An arginine stands beside a tyrosine on one helix of the target, a positive charge next to a broad aromatic ring. The target is a helix-turn-helix transcriptional regulator from Nostocales, and the binder is a 91-residue miniprotein with two long helices. Every structure and outcome here is a computer prediction, untested by experiment.

Target sequence: MINKKPNFVEGVSFLRQLREALNLTREQFAVKIGTTGSTVYRWETGRHPVSFNSRQWKSFHKEVLEPLGINVYDLPDDLGAPYKMSASIDLEFIPDSDQ

Starting binder: SEVEEIRQQQKEIRAHNQEIMARMERLDKKILRLKRMIEALKRSGEGNQKLIRRLKKQIRALKKETEELDEQLDANDARLMELNQELEENA

Predicted complex (target, then binder):
């Protein structure tokens, strides 16, 4: 089946959005990556920068990026930070109730 | 058994961590609401500086509380790692 990128929302942790797109709790996501739920919480809230060792990177690629169809080169520099559209994306307008 | 006792302790610690993280999320949401109030007060442009300072003090207090909770998460994670080592030694 075709992998479909989630529609990311500005201001919400990018990593949290990946996890929620997979319908995973923090503990479930932590098991897939090889870390703890509290570490995932700290990443998602910005208390710690995201840091993967090589095994965790392989797991992240296999368990998160591949199922969501996300290219590693499209990742933001800080995976845990609130999602932020690039300058080229600032031309993209999403009209909703925020008016 | 000793293994069952260790696993029960781990279950309790993980439950405590879930409570800590839920409280930290509630505090983070309150901090965000206060930050939005400060932005609205700045846009109204009048002499709101005393109110803004009071809101900033409240934010600092909430951040300090979340730091204390984060320290509890660290302590609990360290205990979980010790218990995992004990399970491996009893296997």
């Amino acid at each position: 089946m075709i992998n479909k990128k989630p529609n990311f929302v500005e201001g919400v942790s990018f990593l949290r959005q990946l996890r929620e797109a997979l319908n995973l709790t923090r503990e479930q996501f932590a098991v897939k990556i090889g870390t703890t739920g509290s570490t995932v919480y700290r990443w998602e809230t910005g208390r710690h920068p995201v840091s993967f060792n090589s095994r965790q990177w392989k797991s992240f690629h296999k368990e998160v990026l591949e199922p969501l169809g996300i290219n590693v080169y499209d990742l933001p520099d800080d995976l845990g930070a609130p999602y932020k559209m690039s300058a080229s994306i600032d031309l993209e307008f999403i009209p909703d109730s925020d008016q | 058994s000793e293994v069952e006792e260790i696993r029960q302790q781990q279950k309790e610690i993980r439950a405590h961590n879930q409570e800590i993280m839920a409280r930290m999320e509630r505090l983070d949401k309150k901090i965000l609401r206060l930050k939005r109030m400060i932005e609205a007060l700045k846009r109204s442009g009048e002499g709101n500086q005393k109110l803004i300072r009071r809101l900033k003090k409240q934010i600092r207090a909430l951040k300090k509380e979340t730091e204390e909770l984060d320290e509890q998460l660290d302590a609990n994670d360290a205990r979980l790692m010790e218990l995992n080592q004990e399970l491996e030694e009893n296997a």

The starting binder has no reliably modelled position on the target. It serves as the working design until a variant surpasses it.

The first variant changes Q to I at position 18, M to Q at 24 and D to L at 70. The predicted effect on binding is negative. Neither binder docks convincingly, so contacts cannot explain the decline.

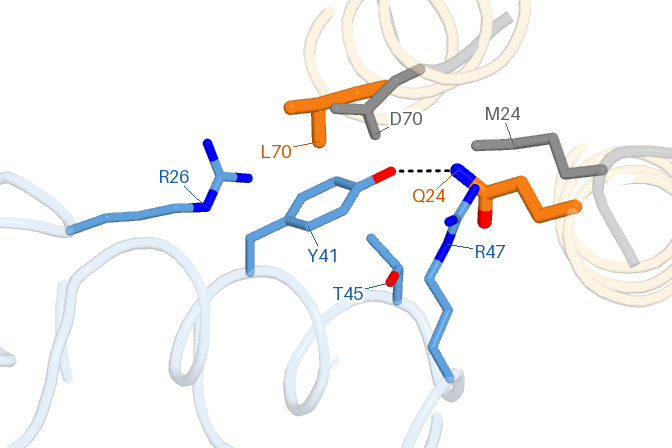
M to Q at 24 and D to L at 70 near target R26, Y41, T45 and R47, with the old binder laid onto the new pose, old side chains gray, new ones orange and target residues blue. The close-ups each come from a single predicted structure, whose polar contacts are dashed; the description keeps to bonds found in a majority of the models.

Following M to S at position 21, D to E at 74 and D to Q at 77, the complex shows impaired binding in the model. Again there is no dependable pose to interpret.

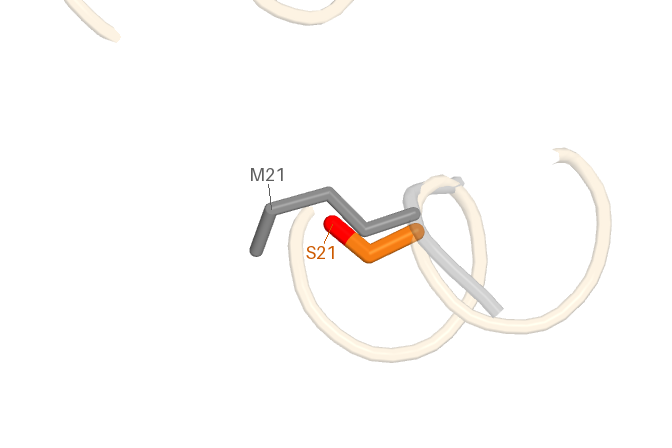
M to S at 21, with the old binder laid onto the new pose and no target residue close enough to draw.

Changing D to S at position 28, R to K at 36 and D to N at 70 leaves the binder's predicted hold looser. Its placement remains uncertain, and the starting sequence stays.

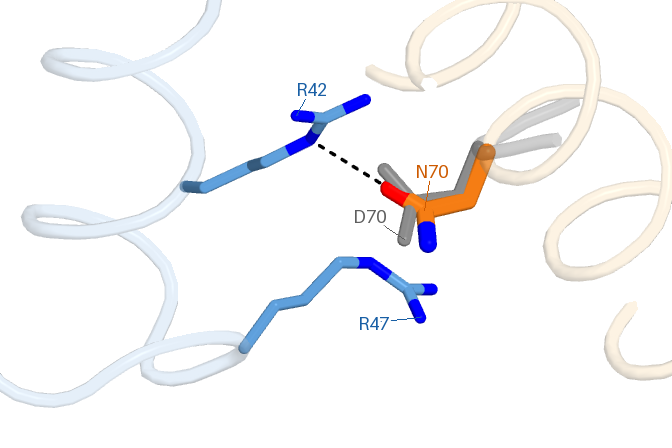
D to N at 70, with target R42 and R47.

The effect of R to I at position 14 on computed binding is positive. A credible pose appears, with the isoleucine, on the binder's first helix, resting against target E27. Arginine might seem the natural partner for a glutamate, but a compact hydrophobic side chain may sit better against its carbon stem. This variant becomes the working design.

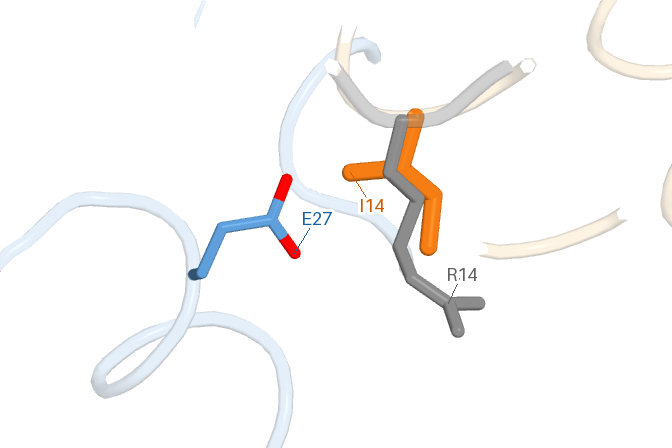
R to I at 14, with target E27.

Following K to R at position 42 of the binder, predicted binding is essentially unchanged. Both side chains are positive and neither makes lasting contact with the target. The lysine stays.

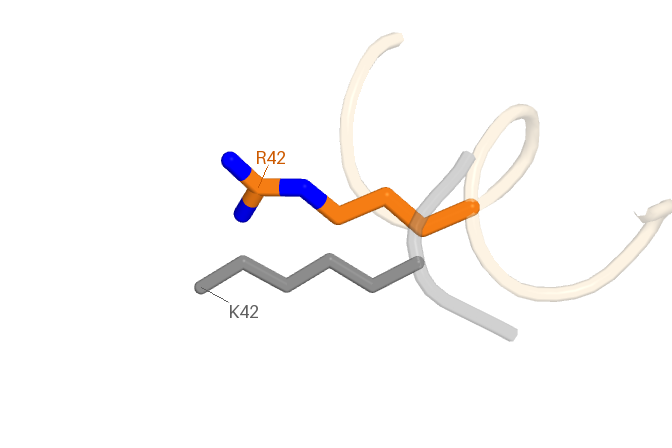
K to R at binder position 42, with no target residue close enough to draw.

Changing E to R at position 39, T to D at 66 and D to N at 70 leaves the modelled hold tighter. On the second helix, T66 only grazes target R47, whereas D66 forms a salt bridge with it. N70 gives up the aspartate's salt bridge to target R42 but still hydrogen-bonds to it, and binder D77 gains hydrogen bonds to target T36 and T39. Position 39 has no stable contact before or after. The new charge pair is a plausible cause, though no mutation is tested alone. All three carry forward.

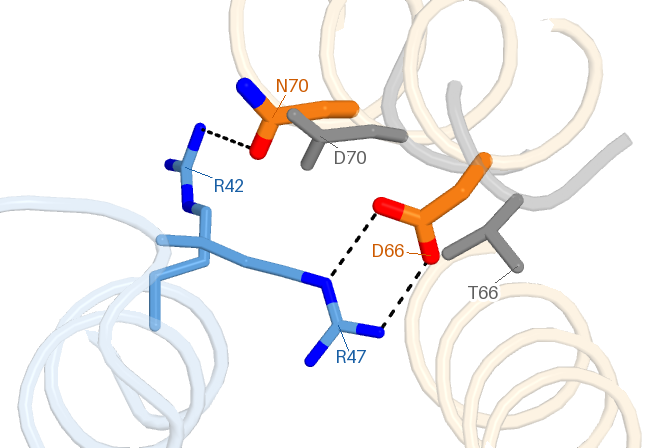
D to N at 70 and T to D at 66, with target R42 and R47.

The predicted effect of M to K at position 24 is strongly negative. Binder M24 lies against target Y41 and R47, and with lysine the pose becomes unreliable. The likely reason is that a flexible, nonpolar side chain suits the tyrosine ring, while lysine brings a positive charge up to an arginine.

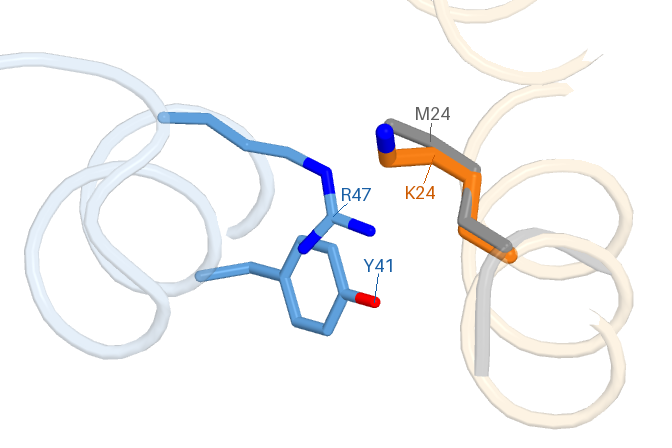
M to K at 24, laid onto the earlier pose, with target Y41 and R47.

Following Q to M at position 18, M to L at 21 and D to S at 77, modelled binding is severely impaired. No convincing pose remains. Binder Q18 only brushes target E27, but M21 sits against target S38 and Y41, and D77 hydrogen-bonds to target T36, S38 and T39 while pairing with R42. Serine is too short and neutral to do all that, although the blame may be shared.

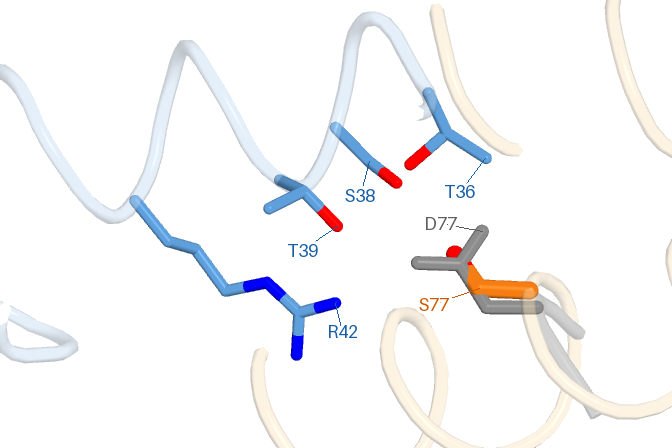
D to S at 77, laid onto the earlier pose, with target T36, S38, T39 and R42.

Changing only D to N at position 77 leaves the predicted hold far looser, with no trustworthy pose. Asparagine has nearly the shape of aspartate, but it lacks the charge and replaces an accepting oxygen with a donor group. This suggests that the target's cluster of hydroxyls and R42 needs the carboxylate itself.

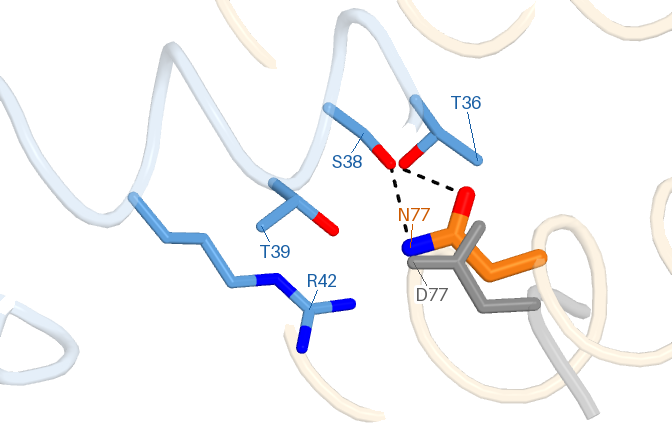
D to N at 77, with target T36, S38, T39 and R42.

The effect of D to E at position 28 on computed binding is negative. Glutamate keeps the salt bridge to target R47 and also reaches Y41 and T45, while binder I14 settles against target E27. However, binder M24 loses its packing on R47, and binder D77 loses its hold on target T36. The longer side chain may push more valuable contacts out of place, and D28 stays for now.

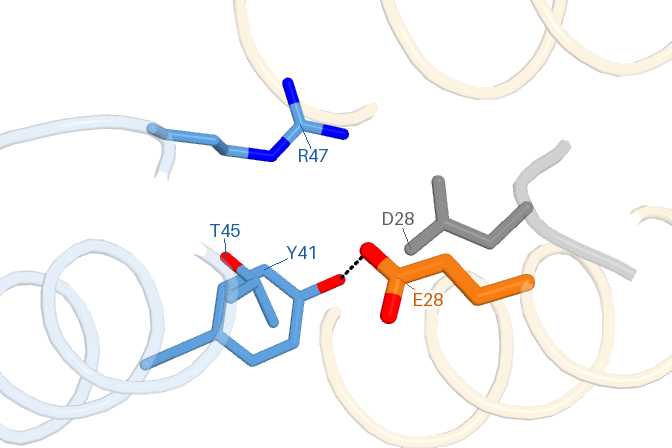
D to E at 28, with target Y41, T45 and R47.

Following N to M at position 17, D to S at 74 and D to H at 77, predicted binding is greatly impaired and the pose is uncertain. Binder N17 merely skims target S38, but both aspartates form salt bridges with target R42. Removing the pair probably leaves that arginine without a countercharge.

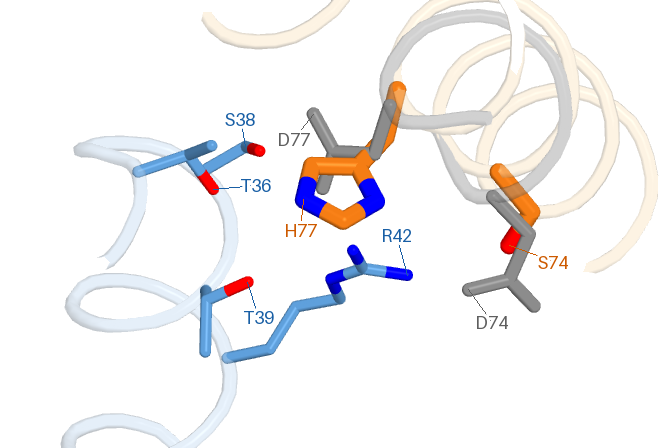
D to H at 77 and D to S at 74, laid onto the earlier pose, with target T36, S38, T39 and R42.

Changing N to R at position 17, L to F at 73 and D to S at 74 leaves the modelled hold much looser. Docking becomes unreliable even with D77 present. Binder L73 fits against target S38 and R42, where a ring may be too bulky. The added positive charge and the missing D74 salt bridge could also contribute.

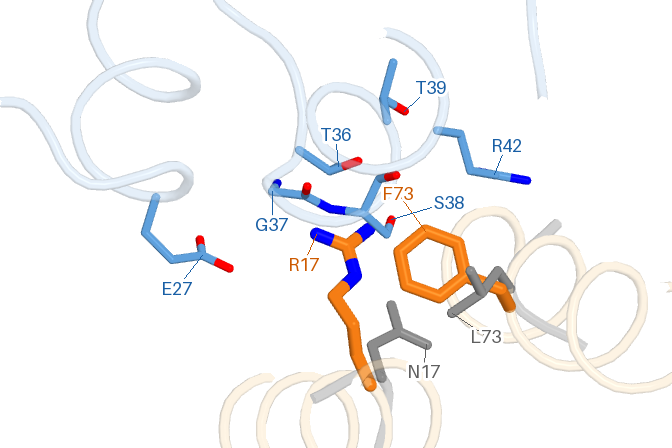
L to F at 73 and N to R at 17, laid onto the earlier pose, with target E27, S38, R42 and their neighbours.

The predicted effect of I to H at position 31, E to G at 46 and L to F at 69 is positive. None of these positions, on the first helix, the connecting loop and the second helix respectively, contacts the target consistently before or after. The pose shifts and binder N70 gains a backbone hydrogen bond to target R42, but the contacts do not reveal which mutation helps. All three enter the working design.

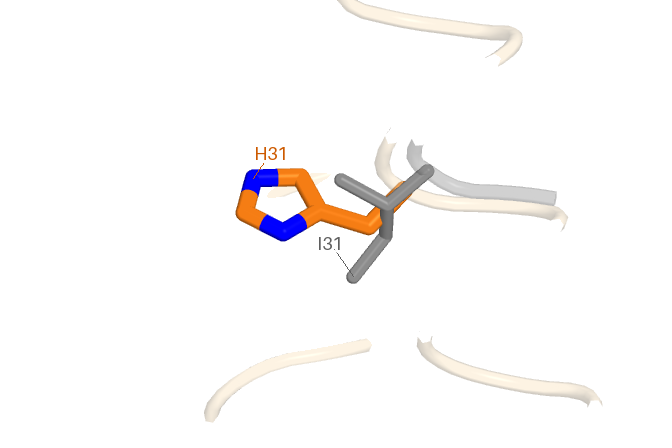
I to H at 31, with no target residue close enough to draw.

Following E to L at position 25, D to I at 74 and L to A at 80, computed binding is badly impaired, with no credible pose. Binder E25 and L80 only graze target Y41 and T36, respectively. The chief suspect is therefore position 74, where a hydrophobic side chain replaces a salt-bridge partner of target R42.

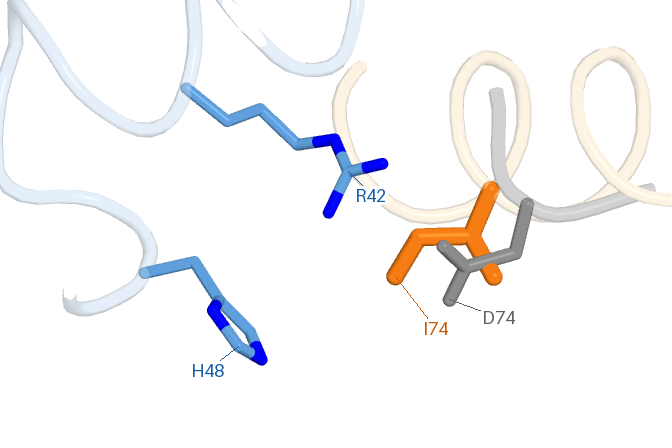
D to I at 74, with target R42 and H48.

Changing A to G at position 22, D to A at 28 and K to L at 63 leaves the predicted hold tighter. Position 22 stays out of contact, and A28 gives up the salt bridge to target R47. Unlike the lysine, L63 nestles against target M85, S86 and A87, a loop whose methionine and alanine suit a nonpolar partner.

The pose shifts as well. Binder H31 now hydrogen-bonds to target Y83, and binder M24 and E25 make backbone hydrogen bonds to target R47 and Y41, while binder D77 lets go of target T39. The new packing and hydrogen bonds appear to outweigh the losses, though no single mutation can take the credit. All three are kept.

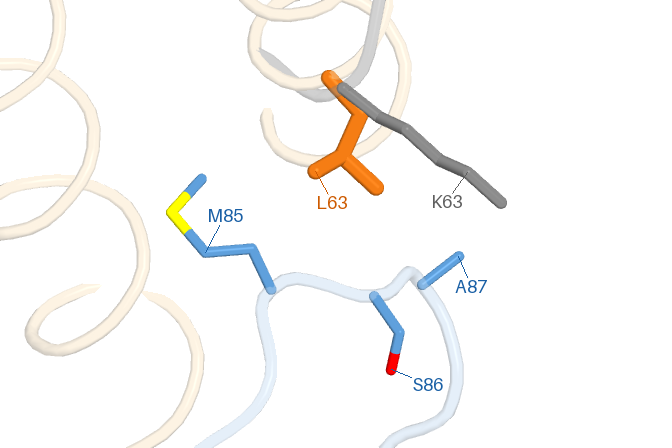
K to L at 63, with the old binder laid onto the new pose, and target M85, S86 and A87.

The modelled effect of N to K at position 17, M to V at 21 and L to Y at 73 is strongly negative, and the pose is no longer dependable. Binder N17, M21 and L73 all meet target S38, with M21 also against Y41 and L73 against R42. Valine may fall short and tyrosine may crowd the site, while lysine adds positive charge nearby.

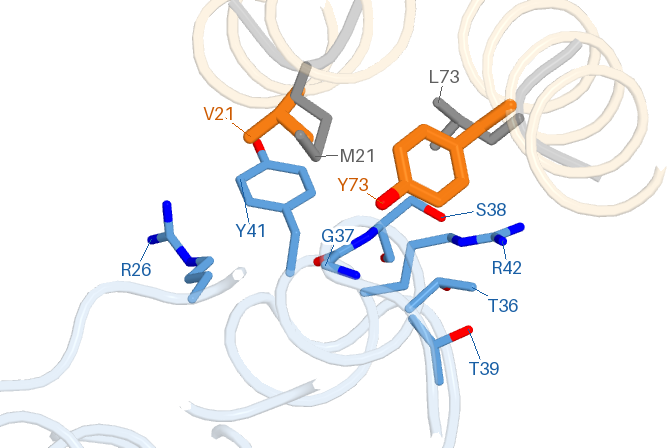
M to V at 21 and L to Y at 73, laid onto the earlier pose, with target S38, Y41, R42 and their neighbours.

Following M to F at position 24, R to Y at 36 and R to K at 39, predicted binding is severely impaired, without a reliable pose. In the working design, binder R36 and R39 now grip the target's tail, hydrogen-bonding to the backbone of I94, P95 and S97, with R39 also pairing with D96. Tyrosine and lysine probably cannot match arginine's spread of donors. A rigid ring may also fit poorly where M24 meets target Y41 and R47.

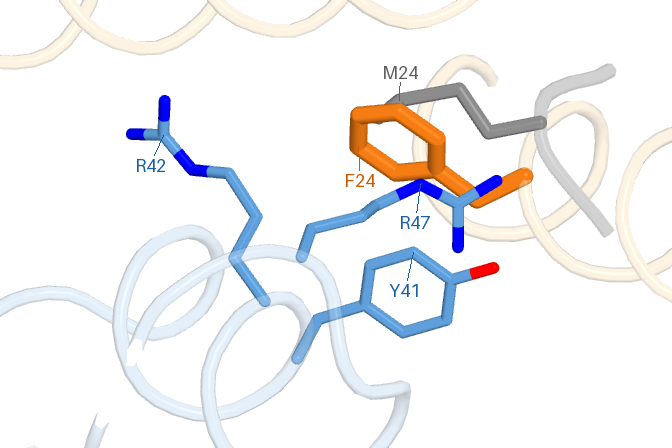
M to F at 24, laid onto the earlier pose, with target Y41, R42 and R47.

Changing N to A at position 17, L to A at 62 and D to G at 74 leaves the computed hold far looser. Positions 17 and 62 keep their faint contacts with target S38 and M85, but glycine loses the salt bridge to target R42 and may destabilize the helix. The pose shifts, bringing binder L27 and A28 against target M85 and binder D66 to target Y83, while the hydrogen bonds from binder M24, E25 and H31 disappear. Position 74 is again suspect, though never tested alone.

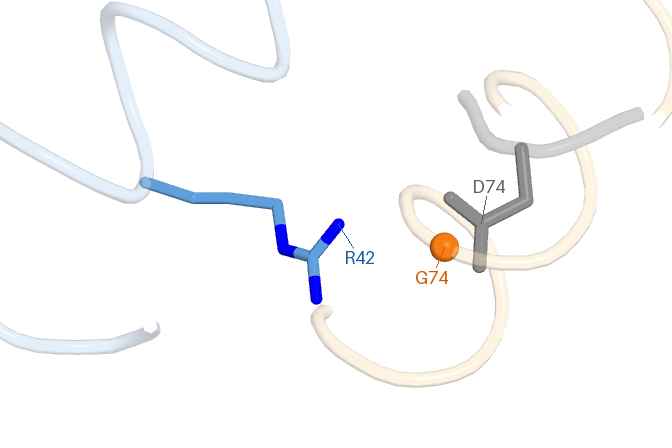
D to G at 74, with target R42.

The best design overall is thus the one that gains G22, A28 and L63, on top of I14, H31, R39, G46, D66, F69 and N70. Its interface is modelled with confidence, and it is predicted to bind far better than the starting sequence.

Final binder: SEVEEIRQQQKEIIAHNQEIMGRMERLAKKHLRLKRMIRALKRSGGGNQKLIRRLKKQIRALLKEDEEFNEQLDANDARLMELNQELEENA

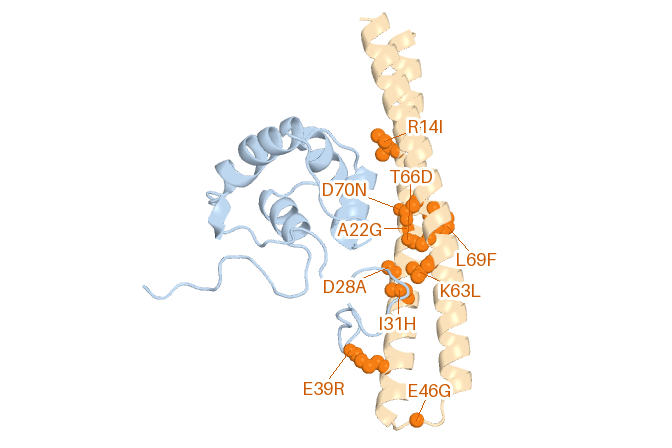
The whole final complex, with the target pale blue, the binder pale orange and side chains that differ from the start as orange spheres.

The predictions favor a binder that meets the target's arginines with acidic side chains. The clearest requirement is aspartate at binder position 77, facing target T36, S38 and R42, supported by D74 and N70 at R42 and by D66 at R47. They also favor fitted nonpolar packing: binder M21 and M24 on target Y41, L73 against S38 and R42, I14 on E27, and L63 on the M85 loop. Farther along, binder H31 meets target Y83, binder K35 lies against Y83, I89 and I94, and binder R36 and R39 hold the acidic tail.

The single mutations argue against neutralizing position 77, placing a positive charge at 24 or lengthening the acid at 28. Less certainly, the combined mutations argue against removing the acid at 74, replacing M21, putting aromatic rings at 24 or 73, and giving up the arginines that face the tail.